# Nanobody mutations against flagellar FliJ from unclassified Nitratiruptor

Target sequence: MKKNSLQLFIKENKIQLDKLSNEKRELDVSIDELIAYKQSIIKNIDDLEKQTCQTLFEQIHTINFIRELKLNISKIDFQIEQLEQKKEYILQQMKELRAIKKAYEKLQEKMKKLQQKREEKHEEIMAEESYRFHTNKQ

Starting nanobody, numbered sequentially rather than by an antibody scheme: QVQLQESGGGLVQPGGSLRLSCAASGSVSNIFLMGWYRQVPGKERELVATILDNGSSWFADSARGRFTISRGNAKNTVYLQMNNLKPEDTAVYYCWSISIARGGGETWGQGTQVTVSS

Predicted complex (target, then binder):
Amino acid sequence: MKKNSLQLFIKENKIQLDKLSNEKRELDVSIDELIAYKQSIIKNIDDLEKQTCQTLFEQIHTINFIRELKLNISKIDFQIEQLEQKKEYILQQMKELRAIKKAYEKLQEKMKKLQQKREEKHEEIMAEESYRFHTNKQ
Amino acid sequence: QVQLQESGGGLVQPGGSLRLSCAASGSVSNIFLMGWYRQVPGKERELVATILDNGSSWFADSARGRFTISRGNAKNTVYLQMNNLKPEDTAVYYCWSISIARGGGETWGQGTQVTVSS
């Protein structure tokens, strides 16, 4: 009963680890996309800052347009931070599951070694009794 | 991935008008910003006009007062109306956009030639 439950738990643990690994990969892709998007907006701001303006009104309009772009960057930074926090949580869960898996694998190996010792001892007893049976005839 | 296709370029006399169009296709969600750059051979591309998804627009000094930029109803098409064209406006005009996309968020069209000549 406990041996079969241990084997099932190890299998379920591996399935959960694979699921968490896939979720992490999806988060990595989303974060990379947001970073690239942010960099494109930063490049546009750089281009706008290089522009010459003839009047104060044109200069103020450009500053306000850049301010709108910078507000969008702040939203992106907040989104990245939220995804990074979720990724850290997933990484911690994966770390815990790997530690549990290693512990159960060690227990499973100890049980195999104990069973092997029982089988080897049984084979020795049976071989001795067979040898005594055949040599005690006479 | 986003793809941009320009149209509307051509040959026009000084003082004439042209209307450039740019249509976005592919993965066209969340296009924050569209706009136009232009490039004269041997020079760097220069920003001409931009428009945000909320309708806010910006123009370079060389275009201000002569050019108008707008977005279509679905916000995935941008138009550049160019009036009172001058020989100095002769260039290849590139549509350009920023959106959430794998590989950079920035997309460029292939360009359309505008030639202003007598």

All structures and outcomes here are computed, and none has been confirmed by experiment.

## 1. W58D

In our computational screen, W58D is predicted to weaken binding. In the parent, here the starting nanobody, CDR2 residue W58 lies against target L48, Q51, T62 and F65 and hydrogen-bonds to T62. The candidate cannot be placed reliably, plausibly because a small, charged aspartate cannot cover this partly hydrophobic patch. The parent stays.

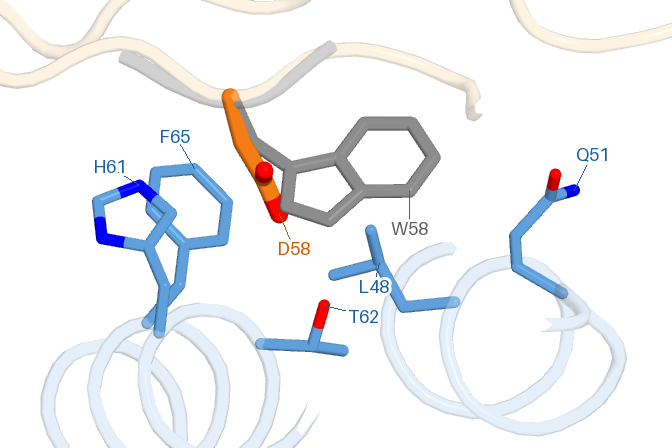
W58D on the parent's pose, with the old side chain gray, the new one orange and target L48, Q51, H61, T62 and F65 blue. Throughout, dashed lines are the polar contacts of just the one model drawn; the text goes by what most predictions agree on, which may be fewer bonds.

## 2. L33R+R102K

My guess from the prediction is that L33R+R102K weakens binding. Binder L33 in CDR1 only grazes target N44 and L69, as R102 in CDR3 does target V29 and E33. The candidate's pose is uncertain. Arginine may sit poorly near the nonpolar target L69, but the mutations are not separated, and neither is kept.

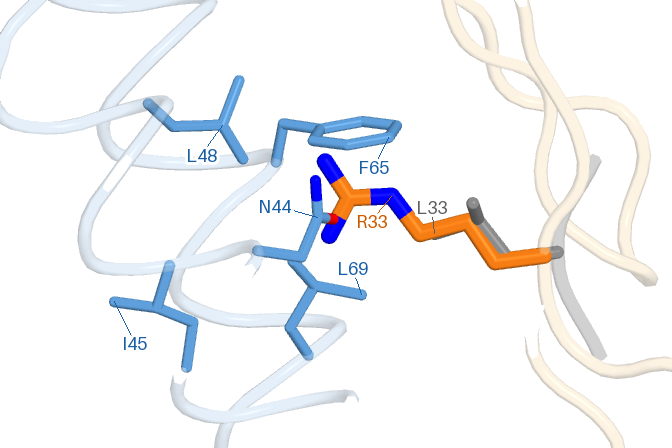
L33R on the parent's pose, with target N44, I45, L48, F65 and L69.

## 3. F32Y

The short version for F32Y: much better predicted binding. Both rings at this CDR1 position rest against target Y37, I41, L69 and N72, and binder L52 now also reaches target L69. The added hydroxyl may settle the ring and neighbouring CDR2, but no new hydrogen bond appears, and the contacts do not explain so large a gain. This candidate becomes the parent.

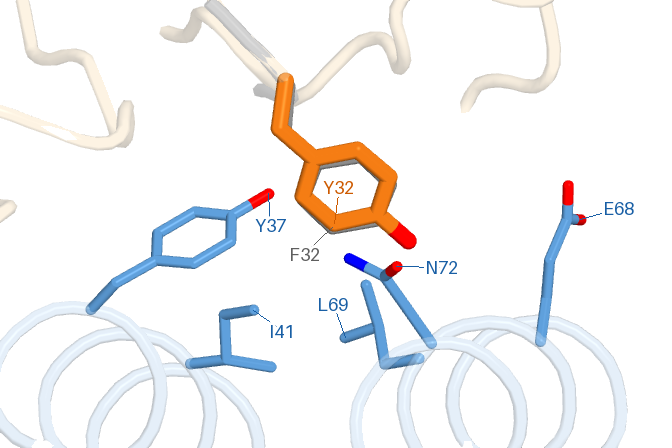
F32Y with target Y37, I41, E68, L69 and N72.

## 4. Y32F+S57I

Our screen predicts that Y32F+S57I greatly weakens binding. The parent's Y32 covers the patch around target I41 and L69, and S57 in CDR2 hydrogen-bonds through its backbone to target H61. No dependable pose emerges for the candidate. Undoing the tyrosine could account for the loss, so the effect of isoleucine remains unknown. Both mutations are dropped.

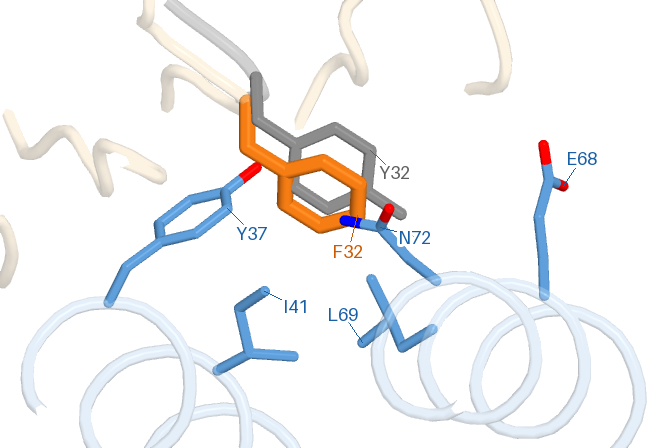
Y32F on the parent's pose, with target Y37, I41, L69 and N72.

## 5. L52Y

The short version for L52Y: binding is expected to be far worse. Binder L52 in CDR2 fits against target F65, E68 and L69, whereas the candidate has no trustworthy placement. I infer that the space suits a medium-sized aliphatic side chain and that a rigid phenol ring crowds it. L52 stays.

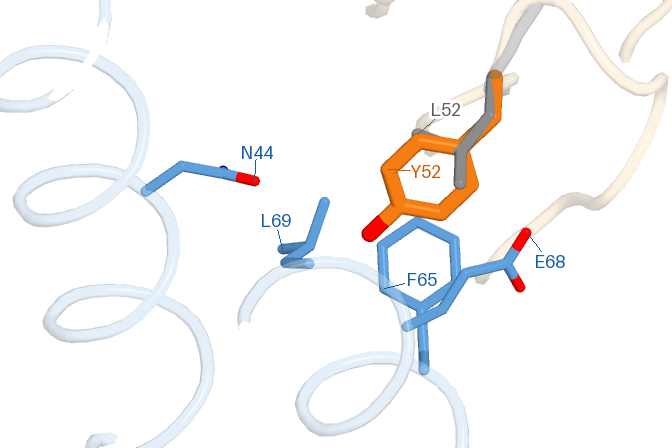
L52Y on the parent's pose, with target N44, F65, E68 and L69.

## 6. R102D

In our computational screen, R102D is predicted to weaken binding sharply. Binder R102 has only glancing contact with target V29 and E33, yet with aspartate the whole pose becomes uncertain. Lost packing hardly explains this, and repulsion from the acidic target E33 seems more likely. The parent is unchanged.

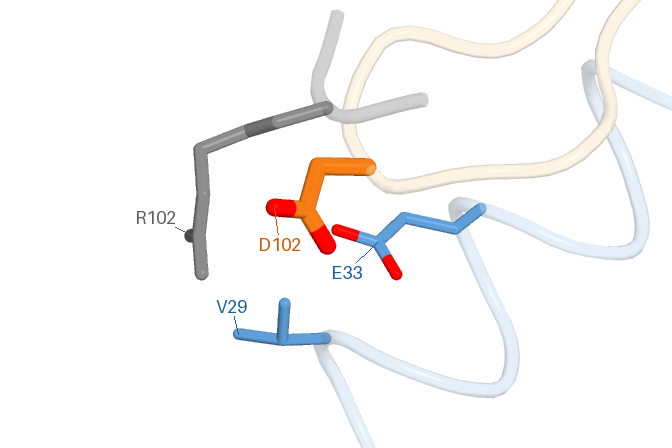
R102D on the parent's pose, with target V29 and E33.

## 7. N54E

Going by the prediction, my guess is that N54E weakens binding a great deal. Binder N54 in CDR2 hydrogen-bonds to target E68. The candidate's contacts cannot be read reliably, but replacing a neutral amide with a carboxylate probably removes a hydrogen-bond donor and brings like charges together. N54 stays.

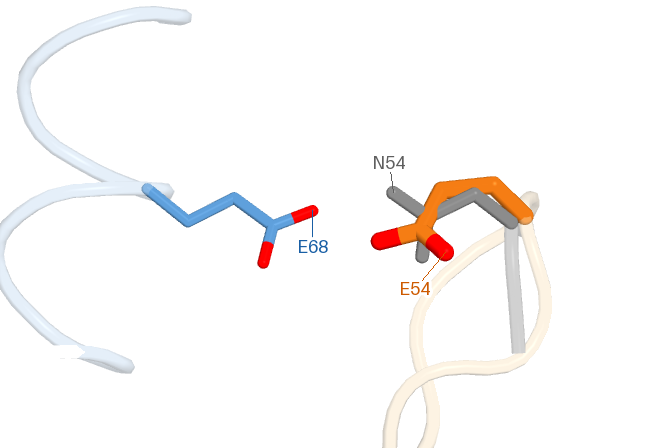
N54E on the parent's pose, with target E68.

## 8. I100E

The short version for I100E: far worse modelled binding. Binder I100 in CDR3 leans on the ring of target Y37. Glutamate finds no lasting partner, and the nanobody adopts a different pose. A charged group that prefers water is presumably a poor substitute in this nonpolar contact, and the parent keeps I100.

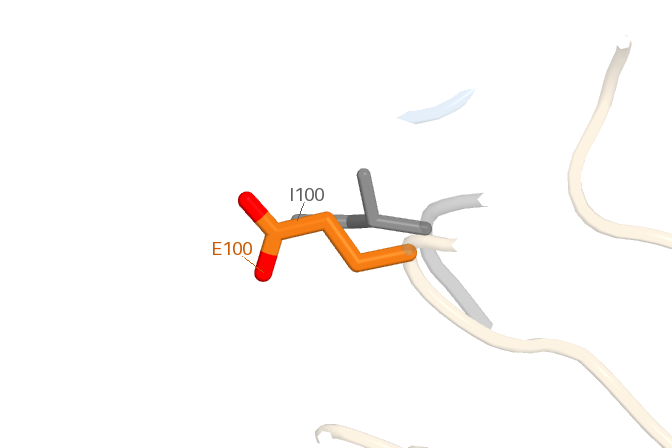
I100E with the parent laid onto the new pose, where no target residue is close enough to draw.

## 9. Y32S

Our screen predicts much weaker binding for Y32S. The binder's tyrosine spans target Y37, I41, L69 and N72, and with serine the complex has no clear arrangement. Serine retains a hydroxyl but lacks the ring, which suggests that the broad aromatic surface matters. Y32 stays.

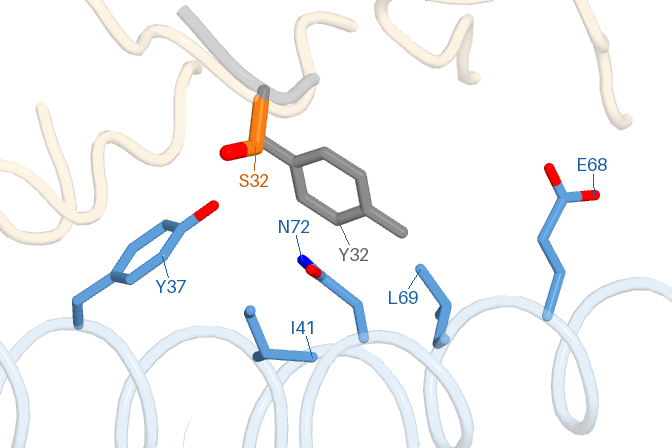
Y32S on the parent's pose, with target Y37, I41, L69 and N72.

## 10. L33Q

My guess from the computed result is that L33Q strengthens binding. Where leucine only brushes target N44 and L69, glutamine hydrogen-bonds to N44. The binder's framework Y37 also gains a hydrogen bond to target N44, and the backbone of binder E106 gains one to target S40. An amide can both donate and accept hydrogen bonds, so it probably suits the target's asparagine better than leucine does. The new parent carries F32Y+L33Q.

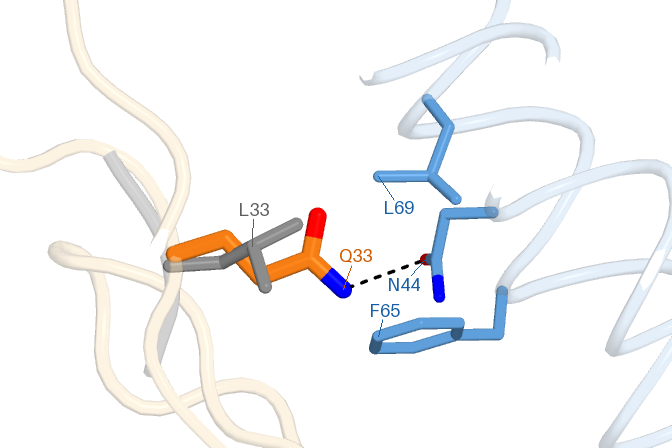
L33Q with target N44, F65 and L69.

## 11. Y32S

The short version for Y32S, now alongside Q33: worse predicted binding. Serine touches and hydrogen-bonds to target Y37 but gives up the tyrosine's contacts with target I41, L69 and N72. Binder Y37 also loses its bond to target N44. The new hydrogen bond apparently cannot repay the lost ring packing, and the parent stands.

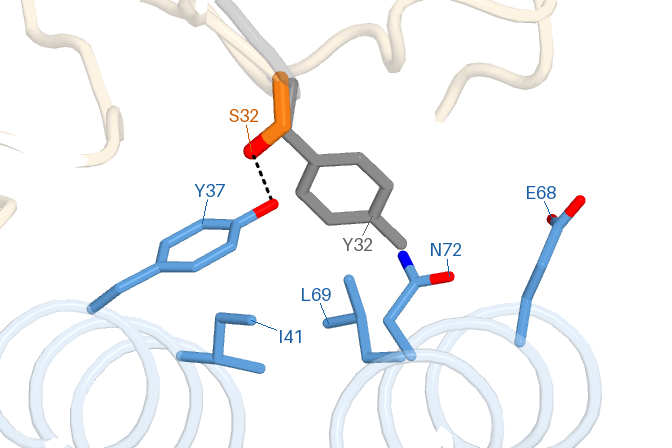
Y32S with target Y37, I41, E68, L69 and N72.

## 12. N54K+R102N

In our computational screen, N54K+R102N is predicted to leave binding about the same. Binder position 54 loses its hydrogen bond to target E68, and its new positive charge lies near target K75. Binder R102 forms a salt bridge with target E33 in this parent, whereas asparagine makes no consistent contact. Meanwhile, binder S56 gains contact with target F65. Either that compensates or the lost polar links contribute little. Neither mutation is carried forward.

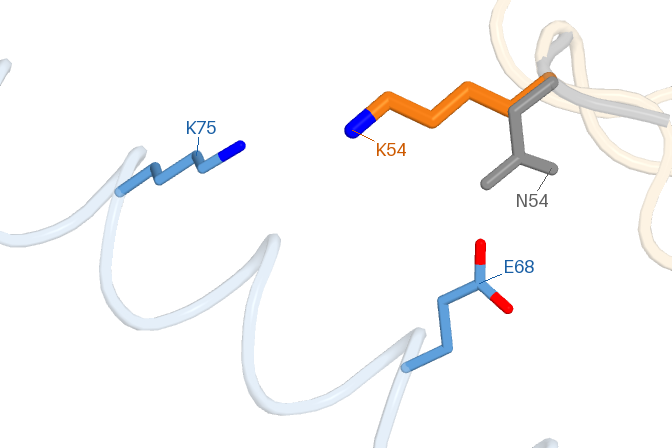
N54K with target E68 and K75.

## 13. Y32W+E106M

My reading of the prediction is that Y32W+E106M greatly weakens binding. Tryptophan keeps target I41, L69 and N72 but loses target Y37. In CDR3, methionine rests on target S40 without the glutamate's backbone hydrogen bond to S40 or its salt bridge to target K43. Binder I98 also loses target I41. An oversized ring, the missing charge or both could be responsible. The parent stays.

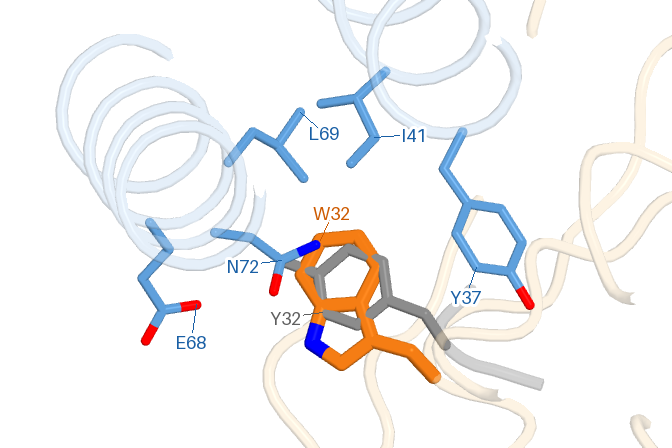
Y32W with target Y37, I41, E68, L69 and N72.

## 14. L52M+W58F

The short version for L52M+W58F: binding is expected to be worse. Both new side chains keep their predecessors' packing partners, but phenylalanine lacks the indole NH, and the hydrogen bond to target T62 disappears.

Elsewhere, binder S56 gains contact with target F65, and hydrogen bonds form from the binder's D61 backbone to target Q51 and from binder R64 to the target's T52 backbone. Against that, binder L47 leaves target L48, while binder Y37 and D61 lose their bonds to target N44 and the Q54 backbone, respectively. The trade seems unfavourable, though neither mutation can be blamed alone. Both are dropped.

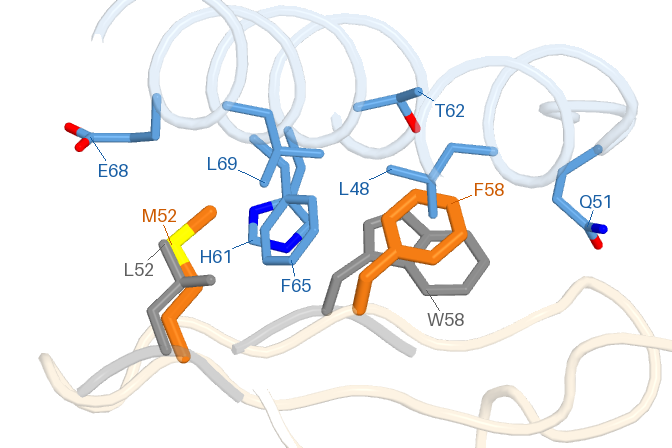
L52M+W58F with target L48, Q51, T62, F65, E68 and L69.

## 15. S99A

Our screen predicts essentially unchanged binding for S99A. Serine and alanine at this CDR3 position both just skim target Y37, so the serine hydroxyl appears to add little. The parent retains S99.

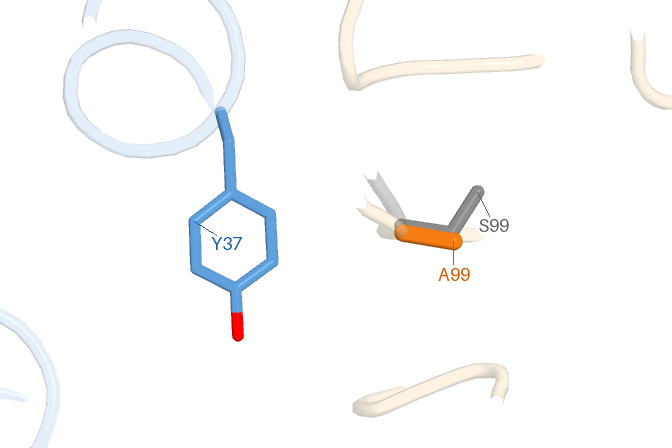
S99A with target Y37.

## 16. G104P+E106D

My guess from the modelling is that G104P+E106D strengthens binding. Proline, like the glycine it replaces, only grazes target A36. Aspartate keeps the backbone hydrogen bond to target S40 and now nestles against that residue, while the salt bridge to target K43 is lost. Proline may stiffen CDR3, or the shorter acid may fit better, but the effects cannot be separated. Both mutations enter the parent.

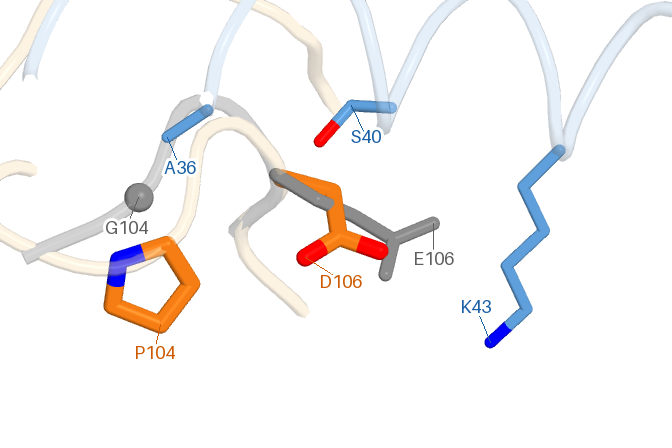
G104P+E106D with target A36, S40 and K43.

## 17. Y32F+Q33L

The short version for Y32F+Q33L: far worse predicted binding. Restoring the original CDR1 removes the hydroxyl from the ring beside target I41 and L69, along with the amide that bonds to target N44. The candidate has no reliable pose. The loss agrees with candidates 3 and 10 and suggests that the altered CDR3 cannot stand in for these residues. The parent stays.

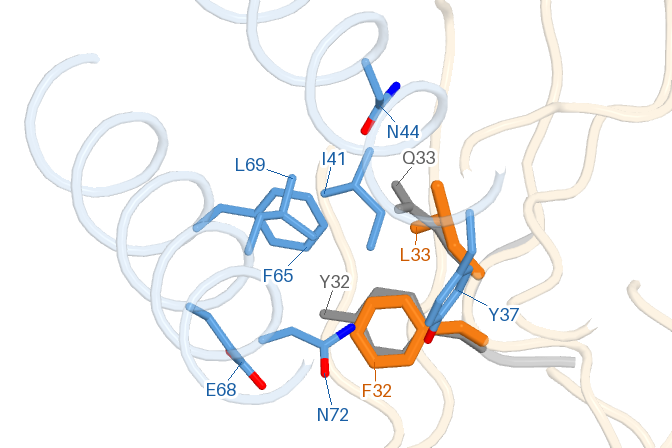
Y32F+Q33L on the parent's pose, with target Y37, I41, N44, L69 and N72.

## 18. G105D

In our computational screen, G105D is predicted to weaken binding severely. The backbone of binder G105 in CDR3 hydrogen-bonds to target S40. Aspartate makes only marginal contact there, and binder D106 loses its own backbone bond to S40. Glycine probably permits a close approach or a backbone shape that aspartate disrupts, and adjacent negative charges may add strain. G105 stays.

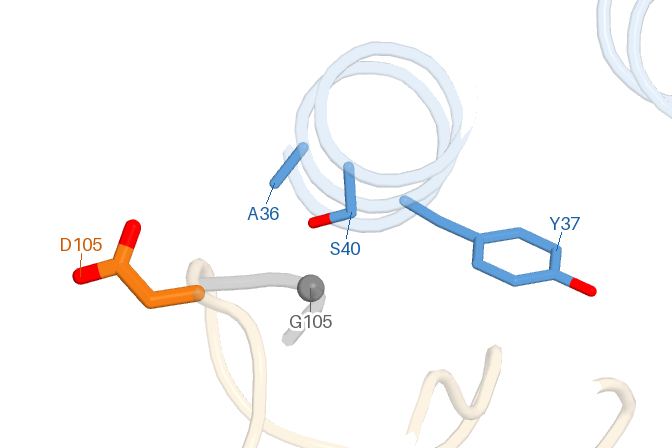
G105D with target A36, Y37 and S40.

## The final design and what the target wants

The best design is candidate 16, which carries F32Y+L33Q+G104P+E106D. It is predicted to bind far better than the starting nanobody, with a confidently modelled interface.

Final sequence: QVQLQESGGGLVQPGGSLRLSCAASGSVSNIYQMGWYRQVPGKERELVATILDNGSSWFADSARGRFTISRGNAKNTVYLQMNNLKPEDTAVYYCWSISIARGPGDTWGQGTQVTVSS

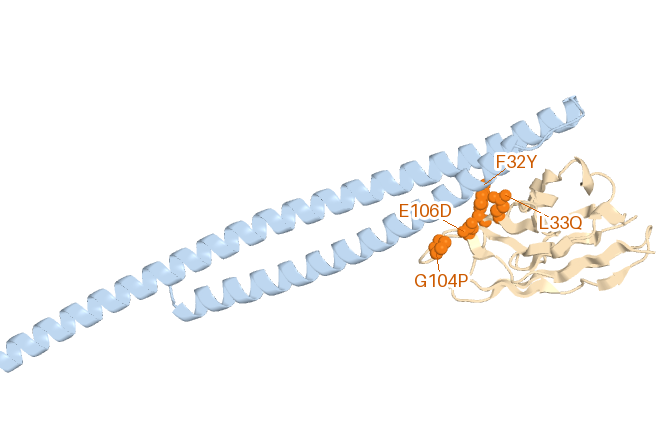
The final complex, with the target pale blue, the binder pale orange and the side chains of F32Y, L33Q, G104P and E106D as orange spheres.

The predictions favour well-fitted aromatic and aliphatic side chains along the target's helices. Tyrosine is the best residue tried at binder position 32, facing target Y37, I41, L69 and N72. Binder W58 covers target L48, Q51, T62 and F65, binder L52 fits by target F65 and L69, and binder I98 and I100 supply nonpolar surface around target Y37.

Polar contacts complete this surface. A neutral amide is favoured at binder position 33, where it joins binder Y37 in bonding to target N44. In CDR3, the predictions favour glycine at 105, whose backbone meets target S40, flanked by P104 and D106 as a pair. Binder position 99 tolerates alanine, and N54K+R102N is tolerated in combination.

The predictions argue against acids at binder positions 54 and 102, near target E68 and E33, and in place of W58, I100 or G105. They also disfavour shrinking binder position 32 to serine or enlarging position 52 to tyrosine.